A binder for this site has to cover a long, mostly helical strip of leucine, phenylalanine and methionine side chains while accommodating the many acidic residues and scattered arginines around it. The target is the pre-mRNA-splicing factor SYF1 central HAT repeats domain-containing protein of Amphimedon queenslandica.

Target sequence: MIQSKMESTTEFTEEDEVELELRLSRFENLMDSRPVLLSSVLLRQNPHNVHESHKRVALFEERPSNIIKTFTEAVQTVNIEQAVGKPHTLWTAFAMFYETNNQLPCR

The starting minibinder has 75 residues in two helices: MRKITKKMKRLLSAAERIENMEEQLDELEAEAAKNEELYKILDKVIEKLRKELEEIRKLLFRLIKKVRKAQKKKQ

Predicted complex (target, then binder):
Amino acid sequence: MIQSKMESTTEFTEEDEVELELRLSRFENLMDSRPVLLSSVLLRQNPHNVHESHKRVALFEERPSNIIKTFTEAVQTVNIEQAVGKPHTLWTAFAMFYETNNQLPCR
Amino acid sequence: MRKITKKMKRLLSAAERIENMEEQLDELEAEAAKNEELYKILDKVIEKLRKELEEIRKLLFRLIKKVRKAQKKKQ
């Protein structure tokens, strides 16, 4: 029996509404990931670009594990002689990040 | 009927979400344009994304028409 798929004024739109929400949600999720993917491509092209590493940290607002990973990889990779920007700003920002995130008492 | 009004409200909310995605696509295209080699790679991807968003918009428009037709039958 196909009564569950039989259209009425309100029922015949429900399948299209589910499709709309599915496609729009999938599109939104894809767009959420694009800035991080672009950042990865740019840093692969020039891993010594200090400015791009700072931009990547800003993309990870409120995600401390990703911020730590980004700073850690940047300070391990950036060659002072090849750097675009000021490499010491990576260490300063990293230290400030740890101080801010460690101000809460360990309980 | 109240169910039809709630459907229209959700569809109008979806329209705002689609416009927000258009703005995000514009920002993505502007960011890609800062690197000419990156833009050459991404312009076809961005075009495919704009086509998908247009298909989503067509679906929304079809749903709005169906809901409005149902509203007229209640008069």

All structures and outcomes here come from computational prediction, and none from an assay. Each design adds swaps to the best binder so far, called the reference, which is initially the starting sequence. Swaps always refer to binder positions.

The first design is A14S/R17D/L28I/A70I. Binder Arg17 forms salt bridges with target Glu21 and Glu28 and lies against target Leu24. Binder Ala14 grazes target Leu20 and Leu24, binder Leu28 grazes target Arg34 and Leu38, and binder Ala70 rests on target Thr9. With these swaps in place, the target is predicted to be engaged far worse than by the reference. No reliable binding arrangement emerges. Placing an aspartate near two glutamates is a plausible cause, although the four swaps cannot be separated.

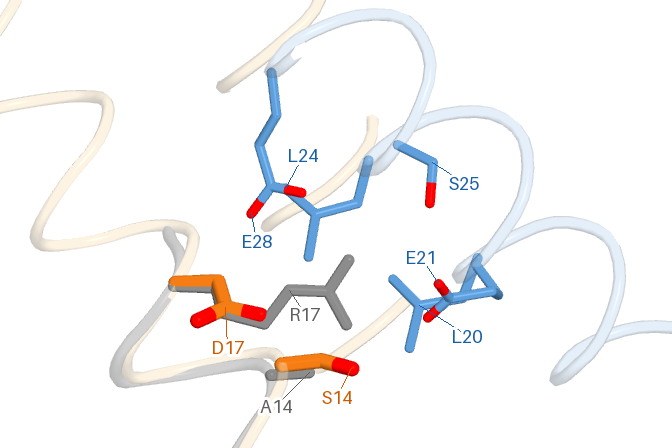
R17D and A14S, laid onto the earlier pose near target Leu20, Glu21, Leu24 and Glu28, with old side chains gray, new ones orange and target residues blue. Here and below, any dashes link polar atoms that lie close in one sampled model; a bond that most other predictions lack is treated as absent in the text.

R17K/L25F changes the same arginine and binder Leu25, which lies against target Phe27 and Met31. In this variant, the modelled bond with the target is weaker than in the reference. The lysine pairs with target Glu28 but loses Glu21 and Leu24, and the phenylalanine only skims the leucine's former partners. Lysine probably cannot span both glutamates as arginine's broad guanidinium group does, though the poorer packing may also contribute.

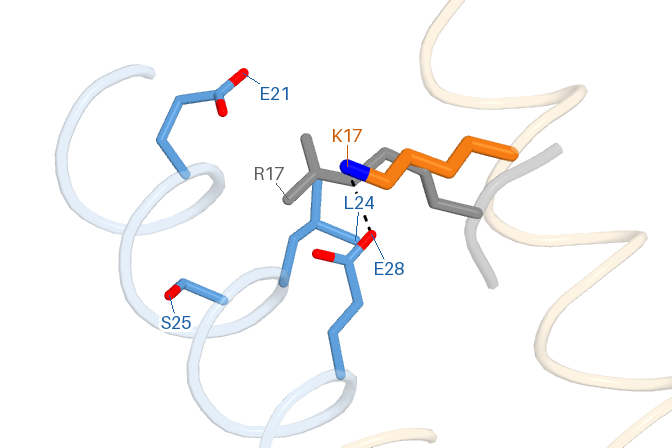
R17K beside target Glu21, Leu24 and Glu28.

L42K/L59A/L63T/K66Y alters the second helix. Binder Leu42 touches target Leu38, while binder Leu59, Leu63 and Lys66 cover a patch from target Phe12 to Leu20, the lysine pairing with target Asp16. Put simply, these swaps are expected to make the binder stick far less tightly. The binder cannot be placed with confidence, perhaps because three leucines and a salt bridge are removed at once.

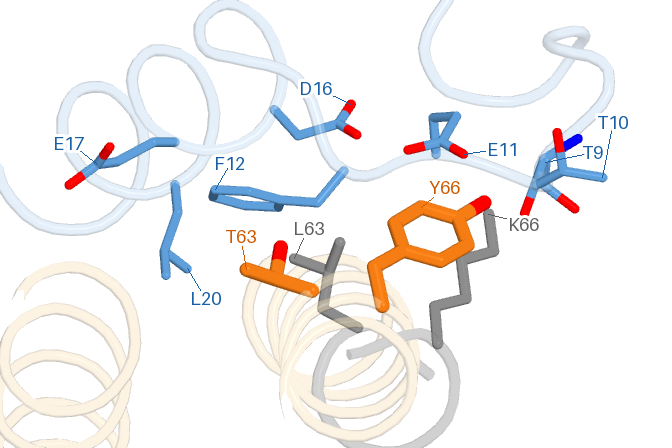
K66Y and L63T near target Phe12, Asp16, Glu17 and Leu20.

L38A/V45D replaces binder Leu38, which meets target Leu38 and Leu42, and binder Val45, which has no consistent partner. With the pair in place, predicted engagement is better than for the reference, and this design becomes the new reference. Binder Asp45 forms a salt bridge with target Arg34, the alanine makes only light contact, and binder Leu49 gains target Leu30 and Arg34. The new charge pair is a likely contributor, but the smaller alanine may also help the helix settle.

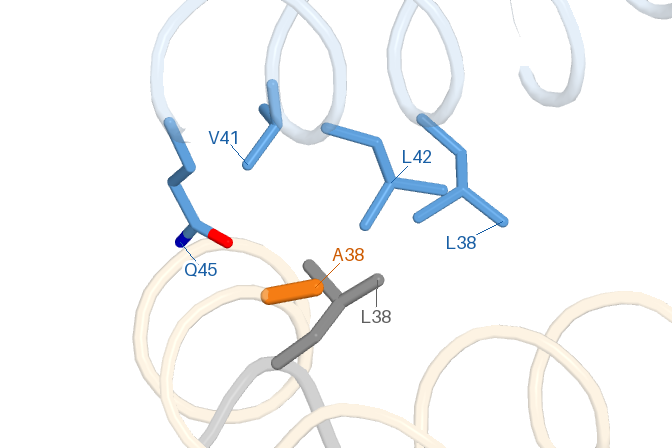
L38A facing target Leu38, Val41 and Leu42.

M21L/K74A changes binder Met21, which rests on target Phe27, Glu28 and Met31, and binder Lys74, which makes no lasting contact. In this variant, the computed bond is about as strong as in the reference, so neither swap is kept. Leucine reaches the same three residues, suggesting that a similarly sized nonpolar side chain can stand in for methionine.

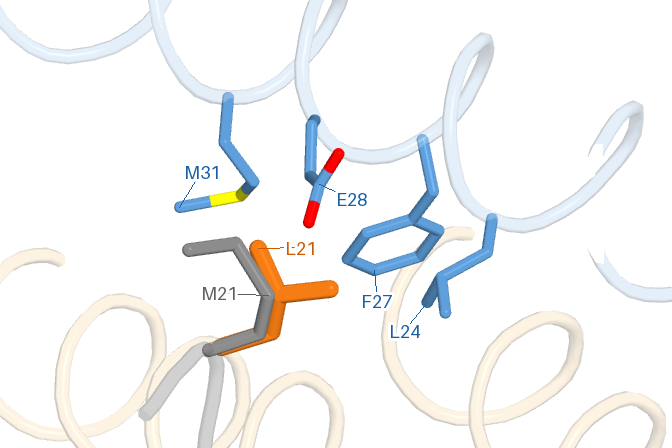
M21L against target Phe27, Glu28 and Met31.

R10E/E37M replaces binder Arg10, which pairs with target Glu17, and binder Glu37, which touches target Gln45. The prediction is that the binder sticks much as before, and the reference stands. Methionine keeps the glutamine contact, while binder Glu10 now sits close to the like charge of target Glu17. The contacts do not explain why this reversal is tolerated.

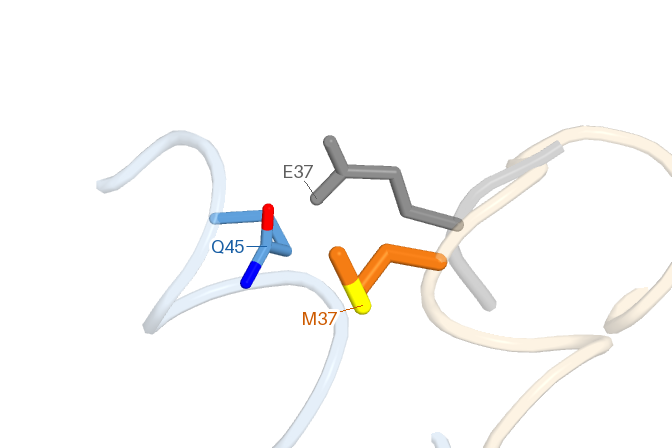
E37M next to target Gln45.

M21L/K73R again replaces the methionine lying on target Phe27, Glu28 and Met31, now along with binder Lys73, which has no regular partner. With these swaps, the target is modelled as engaged about as well as by the reference, which is retained. Leucine again preserves the contacts, and the arginine finds none that persist.

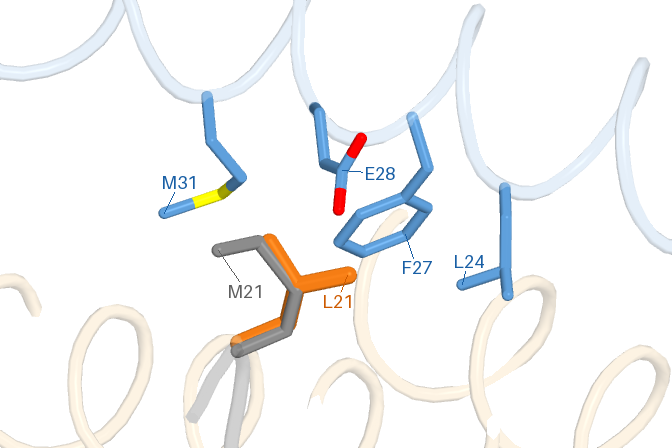
M21L with target Leu24, Phe27, Glu28 and Met31.

M21F/K73P changes the same interface methionine and unpartnered lysine. The predicted bond is about as strong as in the reference, and the swaps are set aside. Binder Phe21 keeps target Phe27 and Glu28 but trades Met31 for Leu24, while the proline stays uninvolved. Binder position 21 thus appears to accept several hydrophobic shapes.

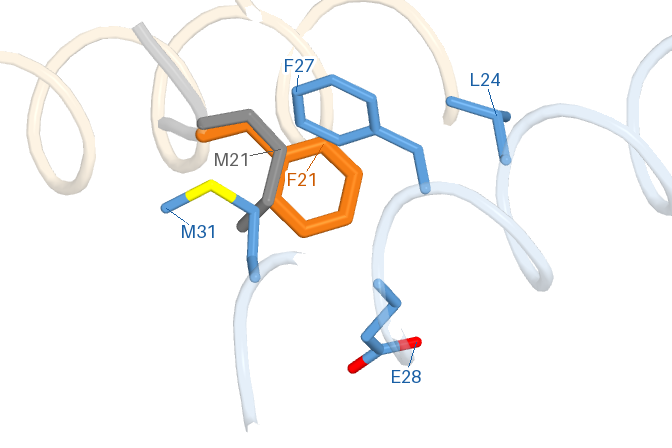
M21F among target Leu24, Phe27, Glu28 and Met31.

K7Q/L25I/L28E/L60V spans both helices. In the reference, binder Lys7 touches target Phe12, binder Leu25 meets target Phe27 and Met31, binder Leu28 meets target Arg34 and Leu38, and binder Leu60 brushes target Leu20. In short, the binder is expected to hold much as before, and the reference is unchanged. Binder Glu28 forms a salt bridge with target Arg34 but loses target Leu38, and the isoleucine keeps only target Met31. The glutamine retains target Phe12, and the valine sits against target Leu20. Small gains and losses may cancel.

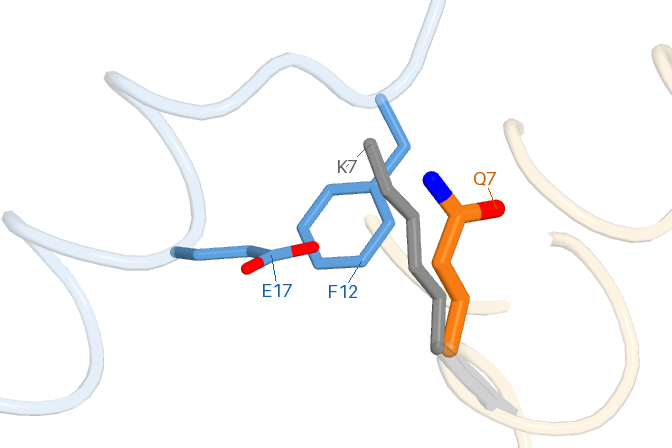
K7Q near target Phe12 and Glu17, with the old binder laid onto the new pose.

E52D/V67T alters binder Glu52, which pairs with target Arg23 and touches target Phe27, and binder Val67, which touches target Phe12. With both in place, computed engagement roughly matches that of the reference, and neither is adopted. The shorter aspartate keeps the ring contact but drops the salt bridge, and the threonine has no stable partner. Neither lost interaction seems essential.

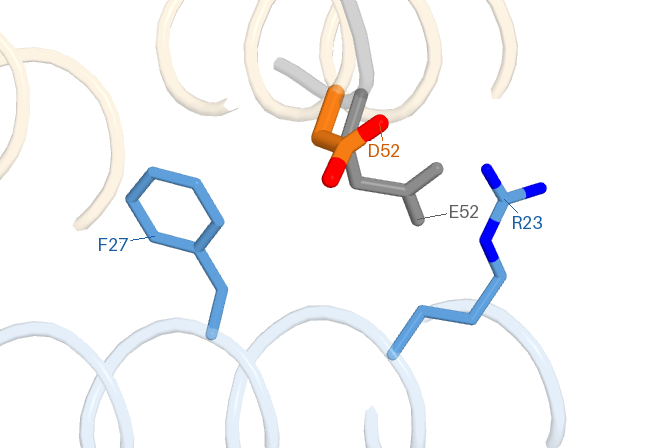
E52D beside target Arg23 and Phe27.

Q24R/I41E replaces binder Gln24, which just reaches target Met31, and binder Ile41, which lies on target Val41. In this variant, the predicted bond is stronger than in the reference, and both swaps are carried forward. Binder Arg24 lies along target Met31, hydrogen-bonds to its backbone and pairs with target Asp32. Binder Glu41 keeps target Val41 and pairs with target Arg44. Each long side chain apparently covers nonpolar surface with its stem while its tip meets an opposite charge, though their separate contributions are unknown.

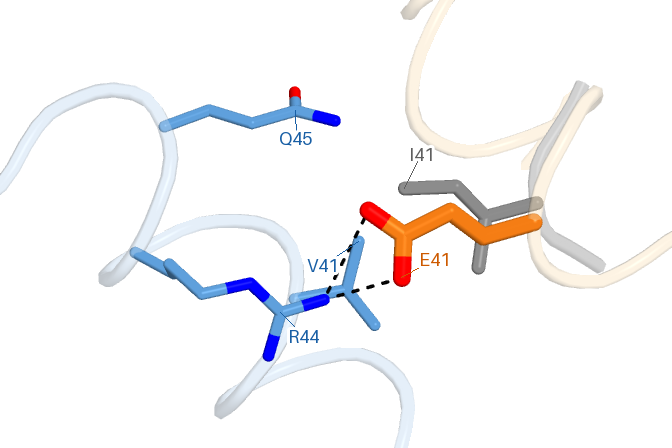
I41E near target Val41, Arg44 and Gln45.

R17Y/A32G changes binder Arg17, still bridging target Glu21 and Glu28, and binder Ala32, which touches target Leu38. Put simply, the pair is predicted to make the binder stick far less tightly, and it is discarded. No dependable complex is obtained. Tyrosine cannot supply the positive charge, and glycine may loosen the helix. Designs with aspartate, lysine or tyrosine here all fare worse, which implicates the arginine, although it is never swapped alone.

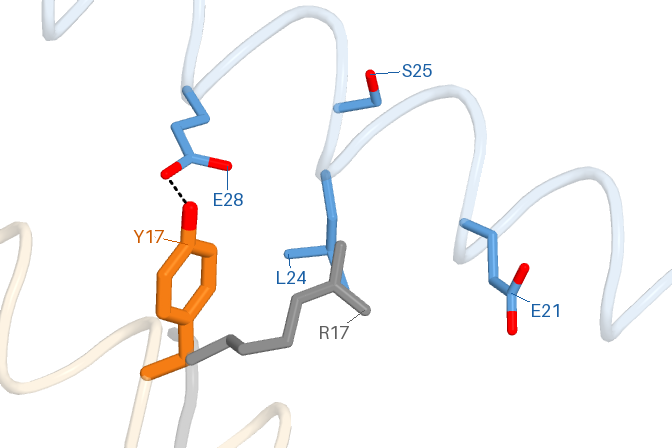
R17Y facing target Glu21, Leu24 and Glu28.

L28Y/A32V/N35S/E37G lies in and around the binder's loop. Binder Leu28 touches target Arg34 and Leu38, and binder Ala32 shares that leucine. Binder Asn35 meets target Leu42, and binder Glu37 grazes target Gln45. With these swaps in place, the target is predicted to be engaged better, and this design takes over as the reference. Binder Tyr28 covers target Met31 and Arg34, and the valine rests on target Leu38. The serine makes only faint contact, while the glycine backbone hydrogen-bonds to target Gln45. The larger tyrosine and valine may fill the interface more fully, but no single swap can be credited.

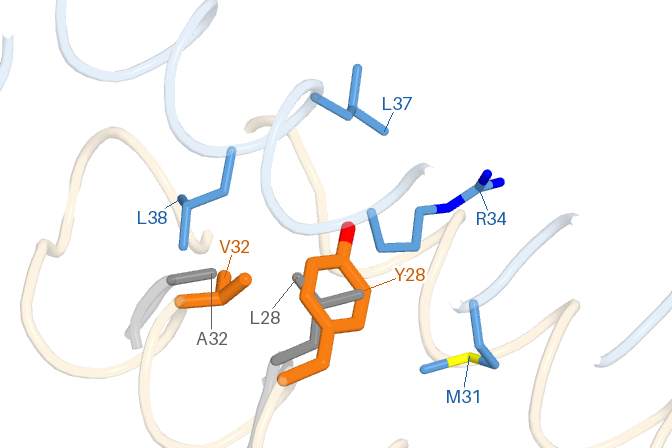
L28Y and A32V against target Met31, Arg34 and Leu38.

Y28D/K73I replaces that tyrosine, lying on target Met31 and Arg34, and the unpartnered binder Lys73. In this variant, the modelled bond is weaker than in the reference, which stays. Binder Asp28 gains a salt bridge with target Arg34, but both it and binder Leu49 lose target Met31. Since other swaps of binder Lys73 are tolerated, losing the ring is the likelier cause, and the charge pair apparently does not repay the lost packing.

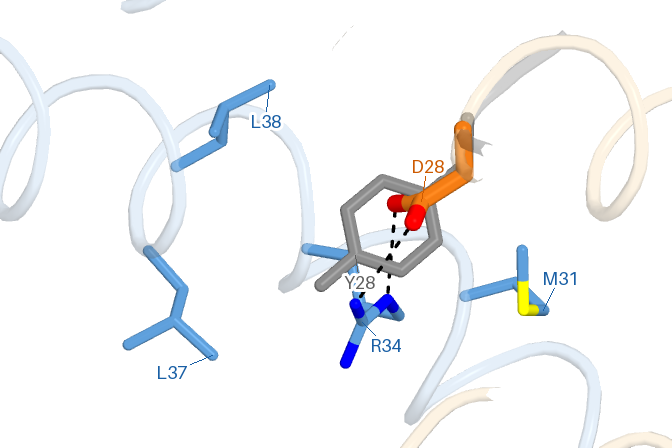
Y28D beside target Met31 and Arg34.

L59I/K74A changes binder Leu59, which touches target Asp16, Glu19 and Leu20, and the unengaged binder Lys74. The binder is expected to stick about as before, so the swaps are not retained. Isoleucine keeps target Glu19 and Leu20 and exchanges Asp16 for Arg23, while the alanine has no partner. The shifted packing seems roughly equivalent.

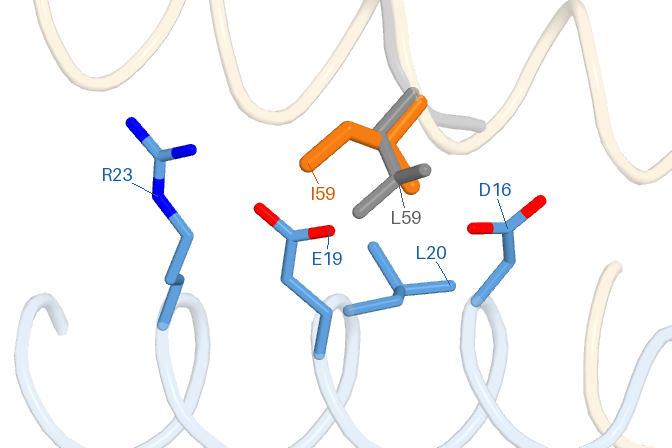
L59I near target Asp16, Glu19, Leu20 and Arg23.

K3E/L59F/I64N/K74A changes that same leucine, together with binder Lys3, which brushes target Thr10, and binder Ile64 and Lys74, which lack persistent contacts. With these in place, computed engagement is about equal to that of the reference, which remains. Binder Phe59 touches target Glu19, Leu20 and Arg23, and the other new residues make no lasting contact. Binder Lys7 shifts to target Phe12, giving up its salt bridge with target Glu17. Binder position 59 appears to have room for a ring.

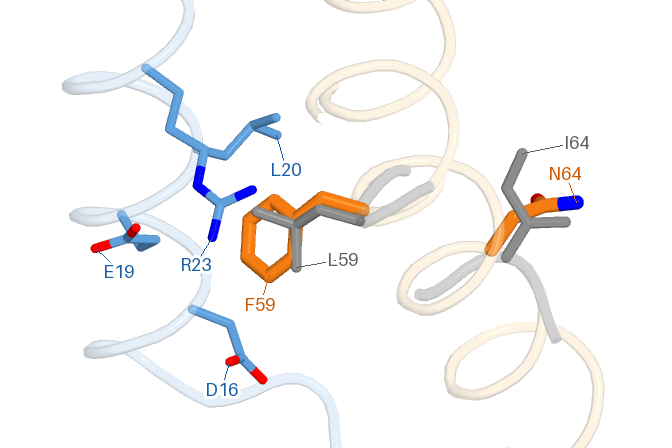
L59F and I64N with target Asp16, Glu19, Leu20 and Arg23.

The best design overall carries Q24R/L28Y/A32V/N35S/E37G/L38A/I41E/V45D and is predicted, with a confidently modelled interface, to bind far better than the start: MRKITKKMKRLLSAAERIENMEERLDEYEAEVAKSEGAYKELDKDIEKLRKELEEIRKLLFRLIKKVRKAQKKKQ

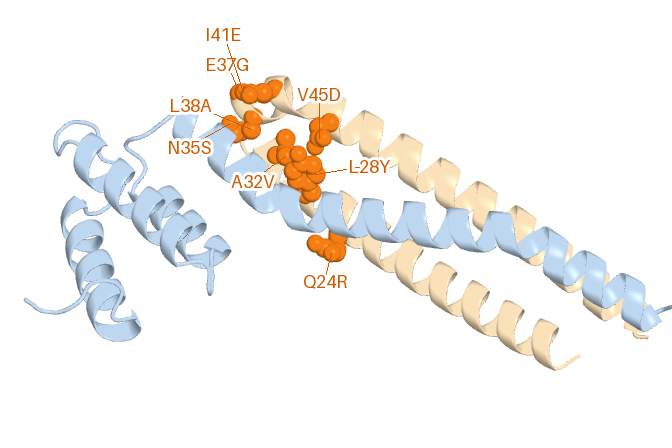
The final complex, with the target pale blue, the binder pale orange and side chains that differ from the start as orange spheres.

The predictions favor a hydrophobic face bordered by matched charges. Binder Ile18, Met21, Leu25, Leu49, Leu53, Ile56, Leu59, Leu60 and Leu63 cover target Leu20, Leu24, Phe27, Leu30 and Met31, and binder Val32 and Leu42 extend that face to target Leu38. Binder positions 21 and 59 accept aliphatic or aromatic side chains, while position 28 seems best served by a ring across target Met31 and Arg34. The favored charges are binder Arg17 at target Glu21 and Glu28, binder Arg24 at target Asp32, binder Glu41 at target Arg44 and binder Asp45 at target Arg34, each inferred from grouped swaps. The salt bridges of binder Lys7, Arg10 and Glu52 look more dispensable. The predictions argue against replacing binder Arg17, trading binder Tyr28 for a small acid, or stripping several interface leucines from the second helix together with binder Lys66.